Substitutions in a nanobody against a bacterial ABM domain-containing protein

The target is a bacterial ABM domain-containing protein: MITVLASITVKDGSMEEFLRIFKENVSAVLAEEGCIEYYPAIDTRTDLPPQIYQENTVTIIEKWQSLAALKAHLATAHMLAYKEATASMLETLSLKILENA

The starting nanobody, numbered sequentially along its chain, is: QVQLVETGGGLVQPGGSLRLSCTASGFTFSDAAMRWVRQAPGKGLEWLSGISDDGAYTTYADSVKGRFTISRDNAKNTLYLQMNSLQPDDTAVYFCAALRIEFDSSGYHARLKEYWGQGTQVTVSS

Predicted starting complex, target first:
């Protein structure tokens, strides 16, 4: 089982449009072979140190049955379309690809 | 309360066909991605097929591609699996599953919801 944390910072003012496009794609991703979890989250303010809070940032919480499933996901037509539709909105993207310890 | 109920299982001879149905209640069916999964005797769960909420994207495991067809009728809150050219190796309990994302009123916070049916037995035997 592979866990992915995808941290996406969007241009100021783009969060609503980015999430709209992202949400439209979620059902197709959830239908993919090996998709266990796939949903977006944003930072919430707390009084808990040592919290890091990042503006304009979406964290995508993903679980995939295998690395092969994750690689197949990235090659799907709906993911290619999603990337094209959101490309102008992105500032940064980073991935953590994790396995159980 | 959410319910998924599979029907259409039974005994069939090799080479035969069955159509499974999965009827949903207690949630907005048209917002959910759906899956068919089976469990053969003494084995783990095997994913068979997935379909997006609007039916536009479908996918299949290699073991059933070309023989099984997933479809949905959102007006009837029903998911289907047409199974053709059935073989003894297809003997299993067949489950439907629903996956959907719920967003809060702000539109920023999401929760994954996963629901399973109780399963229907399919037996392929002479």
């Amino acid at each position: 089982m592979i866990t992915v944390l995808a941290s996406i910072t969007v241009k100021d003012g783009s969060m609503e449009e980015f999430l709209r496009i992202f949400k439209e794609n979620v059902s197709a991703v959830l239908a993919e072979e090996g998709c266990i979890e796939y949903y977006p989250a944003i930072d919430t303010r707390t009084d808990l140190p040592p919290q890091i809070y990042q503006e304009n940032t979406v964290t995508i919480i993903e679980k995939w049955q295998s690395l092969a499933a994750l690689k197949a996901h990235l090659a799907t037509a709906h993911m290619l379309a999603y990337k094209e539709a959101t490309a102008s909105m992105l500032e940064t993207l980073s991935l953590k690809i994790l396995e159980n310890a | 309360q959410v319910q998924l109920v599979e029907t259409g299982g039974g005994l069939v001879q090799p080479g035969g066909s069955l159509r499974l149905s999965c009827t949903a209640s207690g949630f907005t069916f048209s917002d959910a991605a759906m899956r068919w999964v089976r469990q053969a005797p003494g084995k783990g769960l095997e994913w068979l097929s997935g379909i997006s909420d609007d039916g536009a994207y479908t996918t299949y495991a290699d073991s059933v591609k070309g023989r099984f067809t997933i479809s949905r009728d959102n007006a009837k809150n029903t998911l289907y699996l047409q199974m053709n050219s059935l073989q003894p190796d297809d003997t299993a309990v067949y489950f439907c599953a629903a996956l959907r994302i719920e967003f809060d009123s702000s539109g920023y916070h999401a929760r994954l919801k996963e629901y399973w049916g109780q399963g229907t037995q399919v037996t392929v035997s002479s």

All structures here, and all verdicts on whether a substitution strengthens, weakens or preserves binding, are computed rather than measured.

Problem: With the starting nanobody as our baseline, what does Y108V in CDR3 do?

Solution: It is predicted to be harmful. Y108 rests against the target's M15, L19 and I42, whereas the valine variant cannot be placed reliably on the target. Valine is short and branches close to the backbone, so it may fail to reach this hydrophobic patch. The baseline stays.

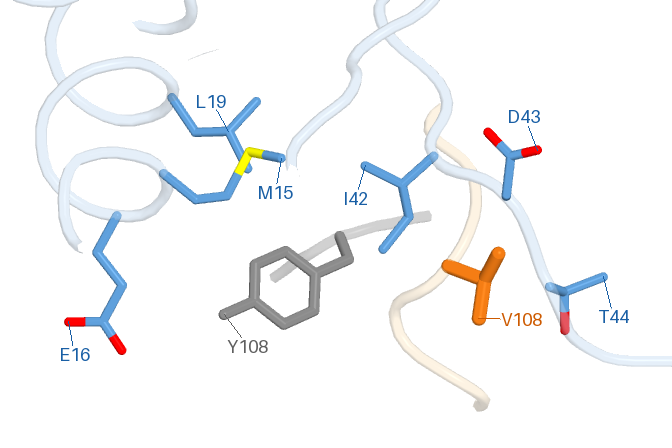
Y108V is overlaid on the baseline pose, with the old side chain gray, the new one orange and target residues, including M15, L19 and I42, blue. These views use one predicted model apiece and draw its polar contacts as dashes; the text follows the consensus of the predictions, so the two can differ.

Problem: How does L99Y, which puts an aromatic ring near the start of CDR3, fare?

Solution: The prediction is that it is very harmful, so L99 remains. The leucine meets the target's helical L30 in a simple hydrophobic pairing. With tyrosine there is no dependable model of the complex, perhaps because the longer, rigid side chain and its hydroxyl do not fit that space.

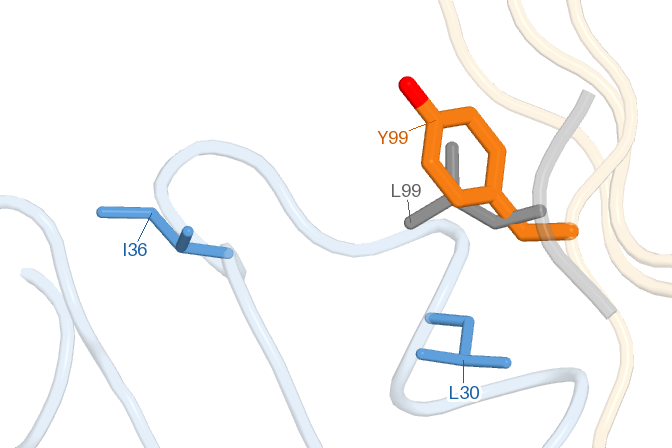
L99Y is shown beside target residues L30 and I36.

Problem: What happens with G50P in CDR2?

Solution: This step is predicted to be very harmful and is dropped. G50 only grazes the target's A31, and the proline variant finds no convincing placement. Proline adds bulk and restricts the backbone, and either could upset a close approach to the target.

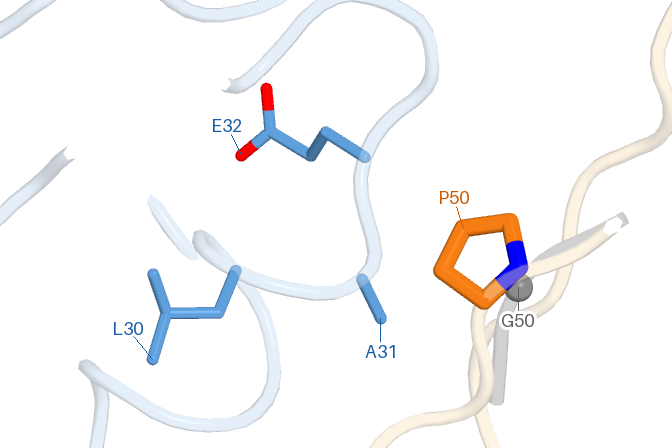
G50P is shown with target residues L30, A31 and E32.

Problem: A33V adds two methyl groups in CDR1. What is their effect?

Solution: They are predicted to be very harmful, and alanine stays. A33 nestles against S27, L30 and A31 on the target helix, but with valine the binding geometry becomes uncertain. Alanine probably fills the available room already.

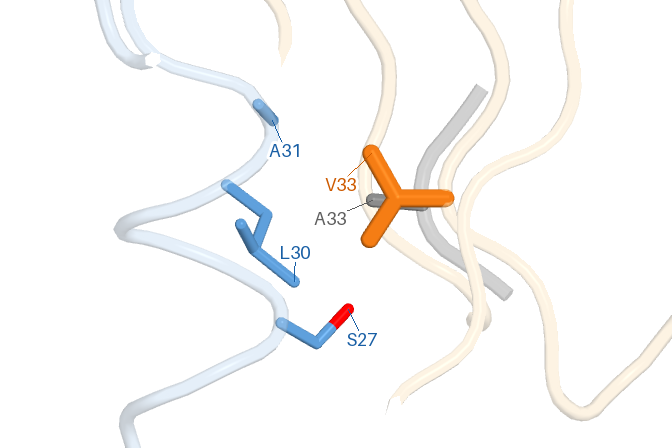
A33V is shown facing target residues S27, L30 and A31.

Problem: What about A33W at the same position?

Solution: It too is predicted to be very harmful and is set aside. No trustworthy arrangement replaces alanine's fit against the target's S27, L30 and A31. An indole offers ample hydrophobic surface, but that is useful only where there is space to bury it, and here there seems to be none.

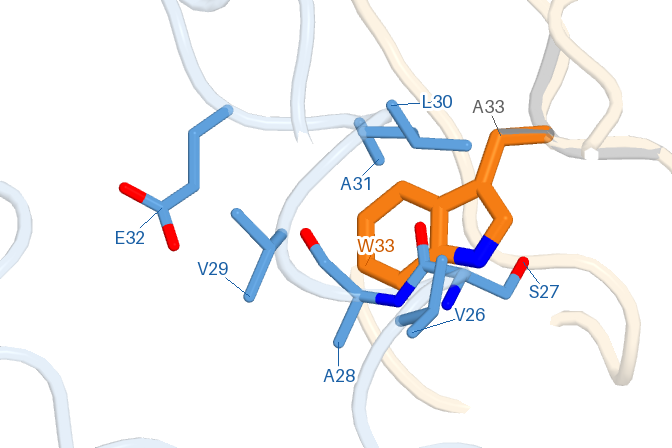
A33W is overlaid on the baseline pose beside target residues V26 through E32.

Problem: Y57M trades a CDR2 ring for a flexible chain. Which way does it go?

Solution: The substitution is predicted to be harmful, so Y57 is retained. Tyrosine touches the target's A28, A31, E32 and H78, and methionine keeps all but E32. Elsewhere, binder T59 gains a hydrogen bond to the backbone of target A31, while binder Y108 loses target L19. The broad ring may cover this surface better, and the new bond apparently does not compensate.

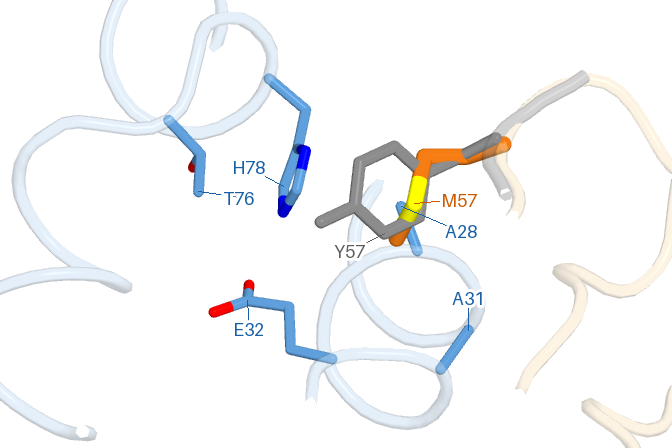
Y57M is shown among target residues A28, A31, E32 and H78.

Problem: What should we expect from G50W in CDR2?

Solution: A very harmful effect is predicted, and glycine stays. Its faint contact with target A31 gives way to a complex that cannot be modelled with confidence. Proline and tryptophan are very different, so their shared result suggests that this position needs glycine's small size or backbone freedom.

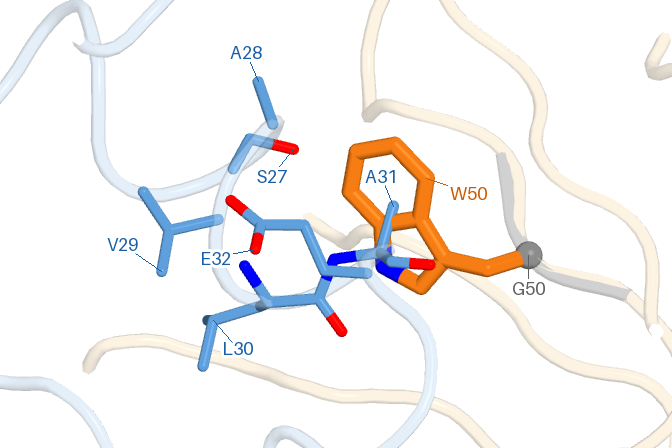
G50W is overlaid on the baseline pose near target residues S27 through E32.

Problem: R35K exchanges one positive side chain for another in CDR1. What follows?

Solution: It is predicted to be harmless, though with no clear gain the baseline keeps arginine. Binder R35 donates hydrogen bonds to the backbone of the target's L30 and C35. Lysine makes no lasting target contact, and binder A110 also loses its contact with target P40. These losses do not explain the unchanged outcome, and they caution against assuming that every modelled hydrogen bond is essential.

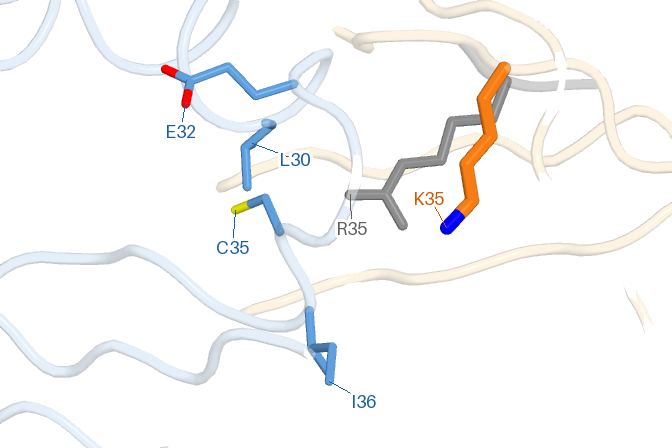
R35K is shown with target residues L30, E32, C35 and I36.

Problem: How does A33H, a polar ring in CDR1, compare with the baseline?

Solution: Histidine is predicted to be very harmful and is not kept. Where alanine lies against the target's S27, L30 and A31, this variant has no well-defined fit. Branched, aromatic and polar replacements fare alike, which points to size as the likely obstacle.

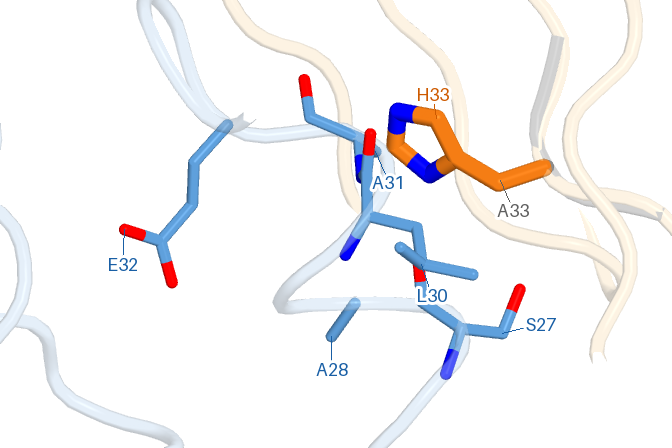
A33H is overlaid on the baseline pose beside target residues S27, L30 and A31.

Problem: F103W enlarges an aromatic side chain in CDR3. What is the result?

Solution: It is predicted to be helpful and becomes part of the baseline. Tryptophan preserves phenylalanine's contacts with the target's K23 and P40 and also reaches F22, while binder L112 picks up target L30. The wider ring plausibly covers more of the nonpolar surface formed by the proline and the carbon chain of the lysine.

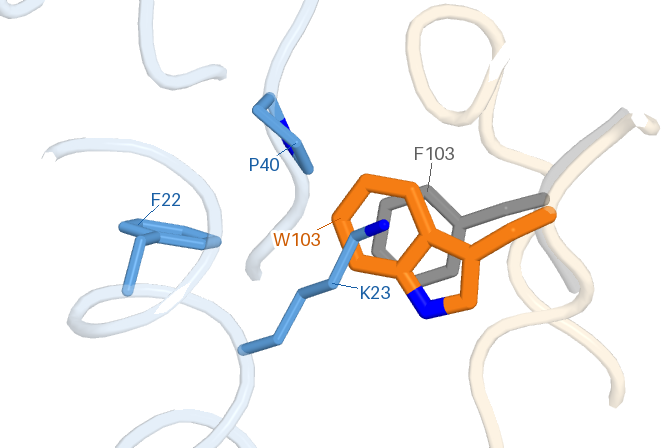
F103W is shown with target residues F22, K23 and P40.

Problem: What comes of G50Y+I101W, which changes CDR2 and CDR3 together?

Solution: The pair is predicted to be very harmful, and neither is adopted. In the baseline, G50 brushes target A31 and I101 lies against target V26, L30 and Y39, but the variant has no reliable docking geometry. Earlier steps make G50Y a reasonable suspect, although the effect of I101W cannot be separated from it.

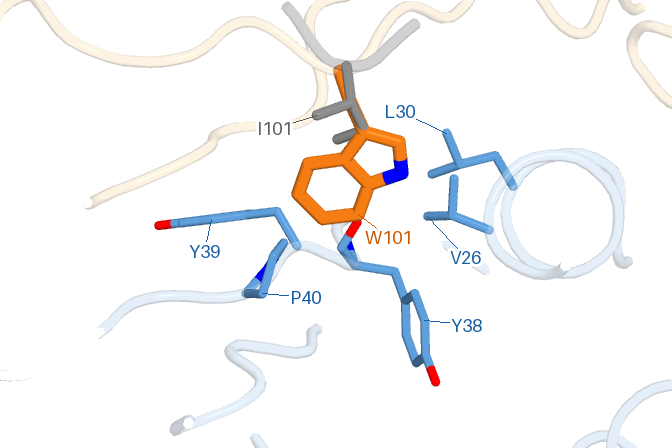
I101W is overlaid on the baseline pose among target residues V26, L30 and Y39.

Problem: What comes of R100W+I101L, at adjacent CDR3 positions?

Solution: Together they are predicted to be helpful, and both join the baseline. Position 100 only skims target L30, before and after. L101 keeps the target's V26 and Y39 but gives up L30. Meanwhile, binder A33 gains packing against target S27, and binder D53 loses a hydrogen bond to that serine. These shifts do not readily explain the gain, and neither substitution can be credited alone.

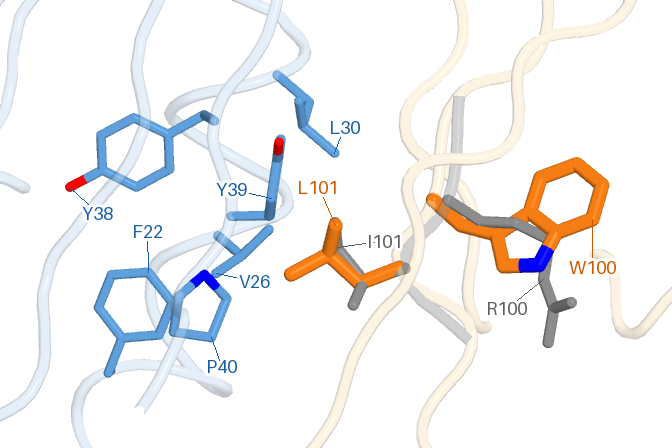
R100W+I101L is shown with target residues including V26, L30 and Y39.

Problem: S52Y keeps a hydroxyl in CDR2 but mounts it on a ring. How does it do?

Solution: This step is predicted to be very harmful, leaving the baseline unchanged. S52 sits against S27 and A28 of the target helix, and with tyrosine no credible complex emerges. The ring probably needs more room than this close approach allows.

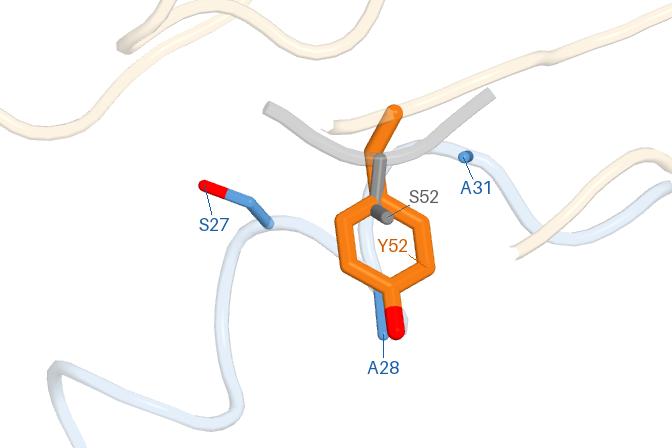
S52Y is shown beside target residues S27, A28 and A31.

Problem: And S52L, with an aliphatic side chain there?

Solution: Leucine is also predicted to be very harmful, so serine stays. The fit against target S27 and A28 again gives way to an uncertain placement. Both replacements are larger than serine, so crowding is the simplest reading.

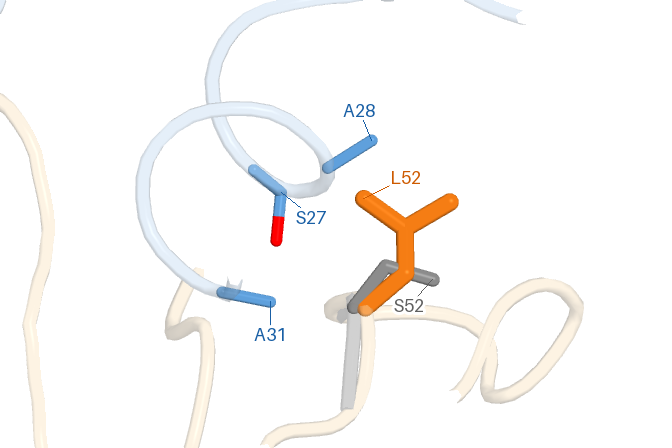
S52L is overlaid on the baseline pose near target residues S27, A28 and A31.

Problem: R35W+G107F introduces aromatic rings in CDR1 and CDR3. What is the verdict?

Solution: The combination is predicted to be very harmful and is discarded. Binder R35 hydrogen-bonds to the target backbone at L30 and C35, and binder G107 lightly touches target L19, but the variant cannot be positioned with any certainty. Since R35K sheds those bonds at no evident cost, added bulk or lost glycine flexibility seems a likelier cause. Either substitution could be responsible.

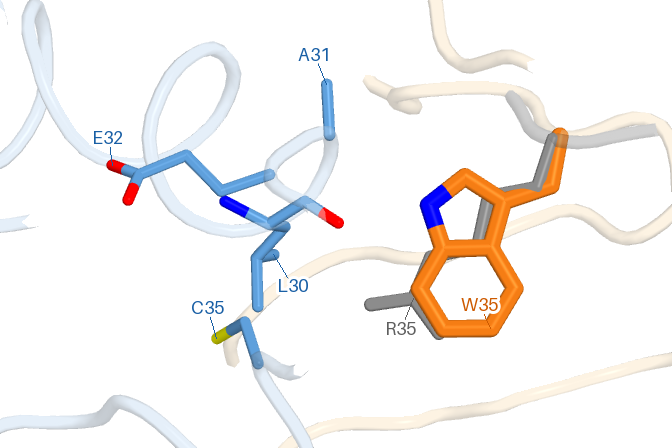
R35W is overlaid on the baseline pose with target residues L30, A31, E32 and C35.

Problem: What does Y108L in CDR3 do?

Solution: It is predicted to be helpful and enters the baseline. Of tyrosine's target partners M15, L19 and I42, leucine retains only I42, so the contacts alone do not account for the gain. Leucine reaches farther than valine and may settle against I42 more easily than tyrosine. The comparison with Y108V is imperfect, however, because CDR3 has changed in between.

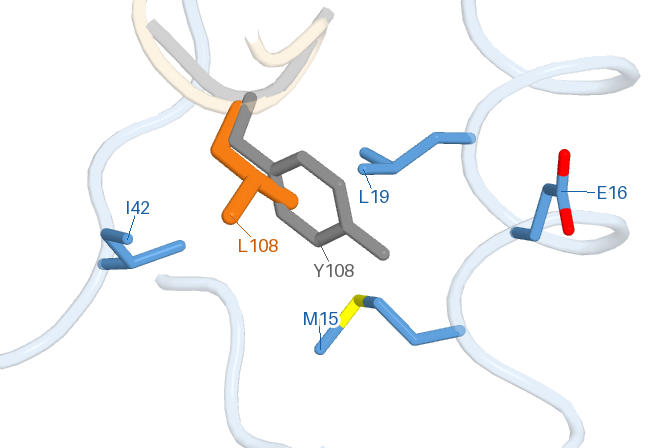
Y108L is shown with target residues M15, E16, L19 and I42.

The best design overall carries R100W+I101L+F103W+Y108L. Its interface is modelled with confidence, and it is predicted to bind far better than the starting nanobody. Its sequence is: QVQLVETGGGLVQPGGSLRLSCTASGFTFSDAAMRWVRQAPGKGLEWLSGISDDGAYTTYADSVKGRFTISRDNAKNTLYLQMNSLQPDDTAVYFCAALWLEWDSSGLHARLKEYWGQGTQVTVSS

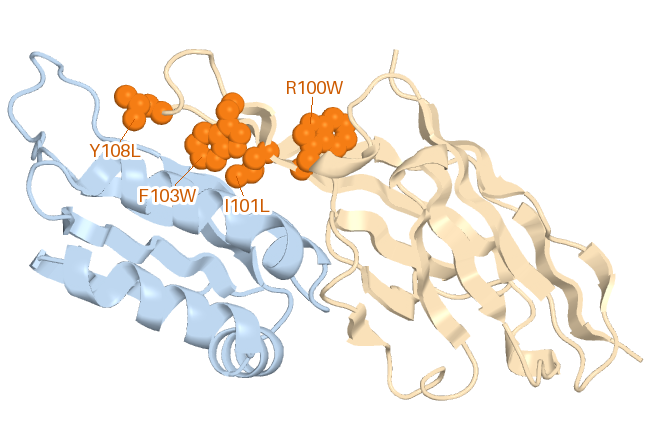
The whole final complex is shown with the target pale blue, the binder pale orange and the side chains of R100W+I101L+F103W+Y108L as orange spheres.

What, then, does this target want from a binder? Facing the target helix from S27 to A31, the predictions favor small binder residues: A33, G50 and S52. Around them, they favor leucine at binder position 99 against target L30, and tyrosine at 57 across target A28, A31, E32 and H78. Binder R35 bonds to the target backbone, though lysine is expected to serve about as well.

In CDR3, the predictions favor hydrophobic side chains of particular shapes: tryptophan at 103 against target K23 and P40, leucine at 108 against target I42, and W100 together with L101, the latter against target V26 and Y39. They argue against enlarging binder positions 33, 50 and 52, against L99Y, Y57M and Y108V, and against the pairs G50Y+I101W and R35W+G107F.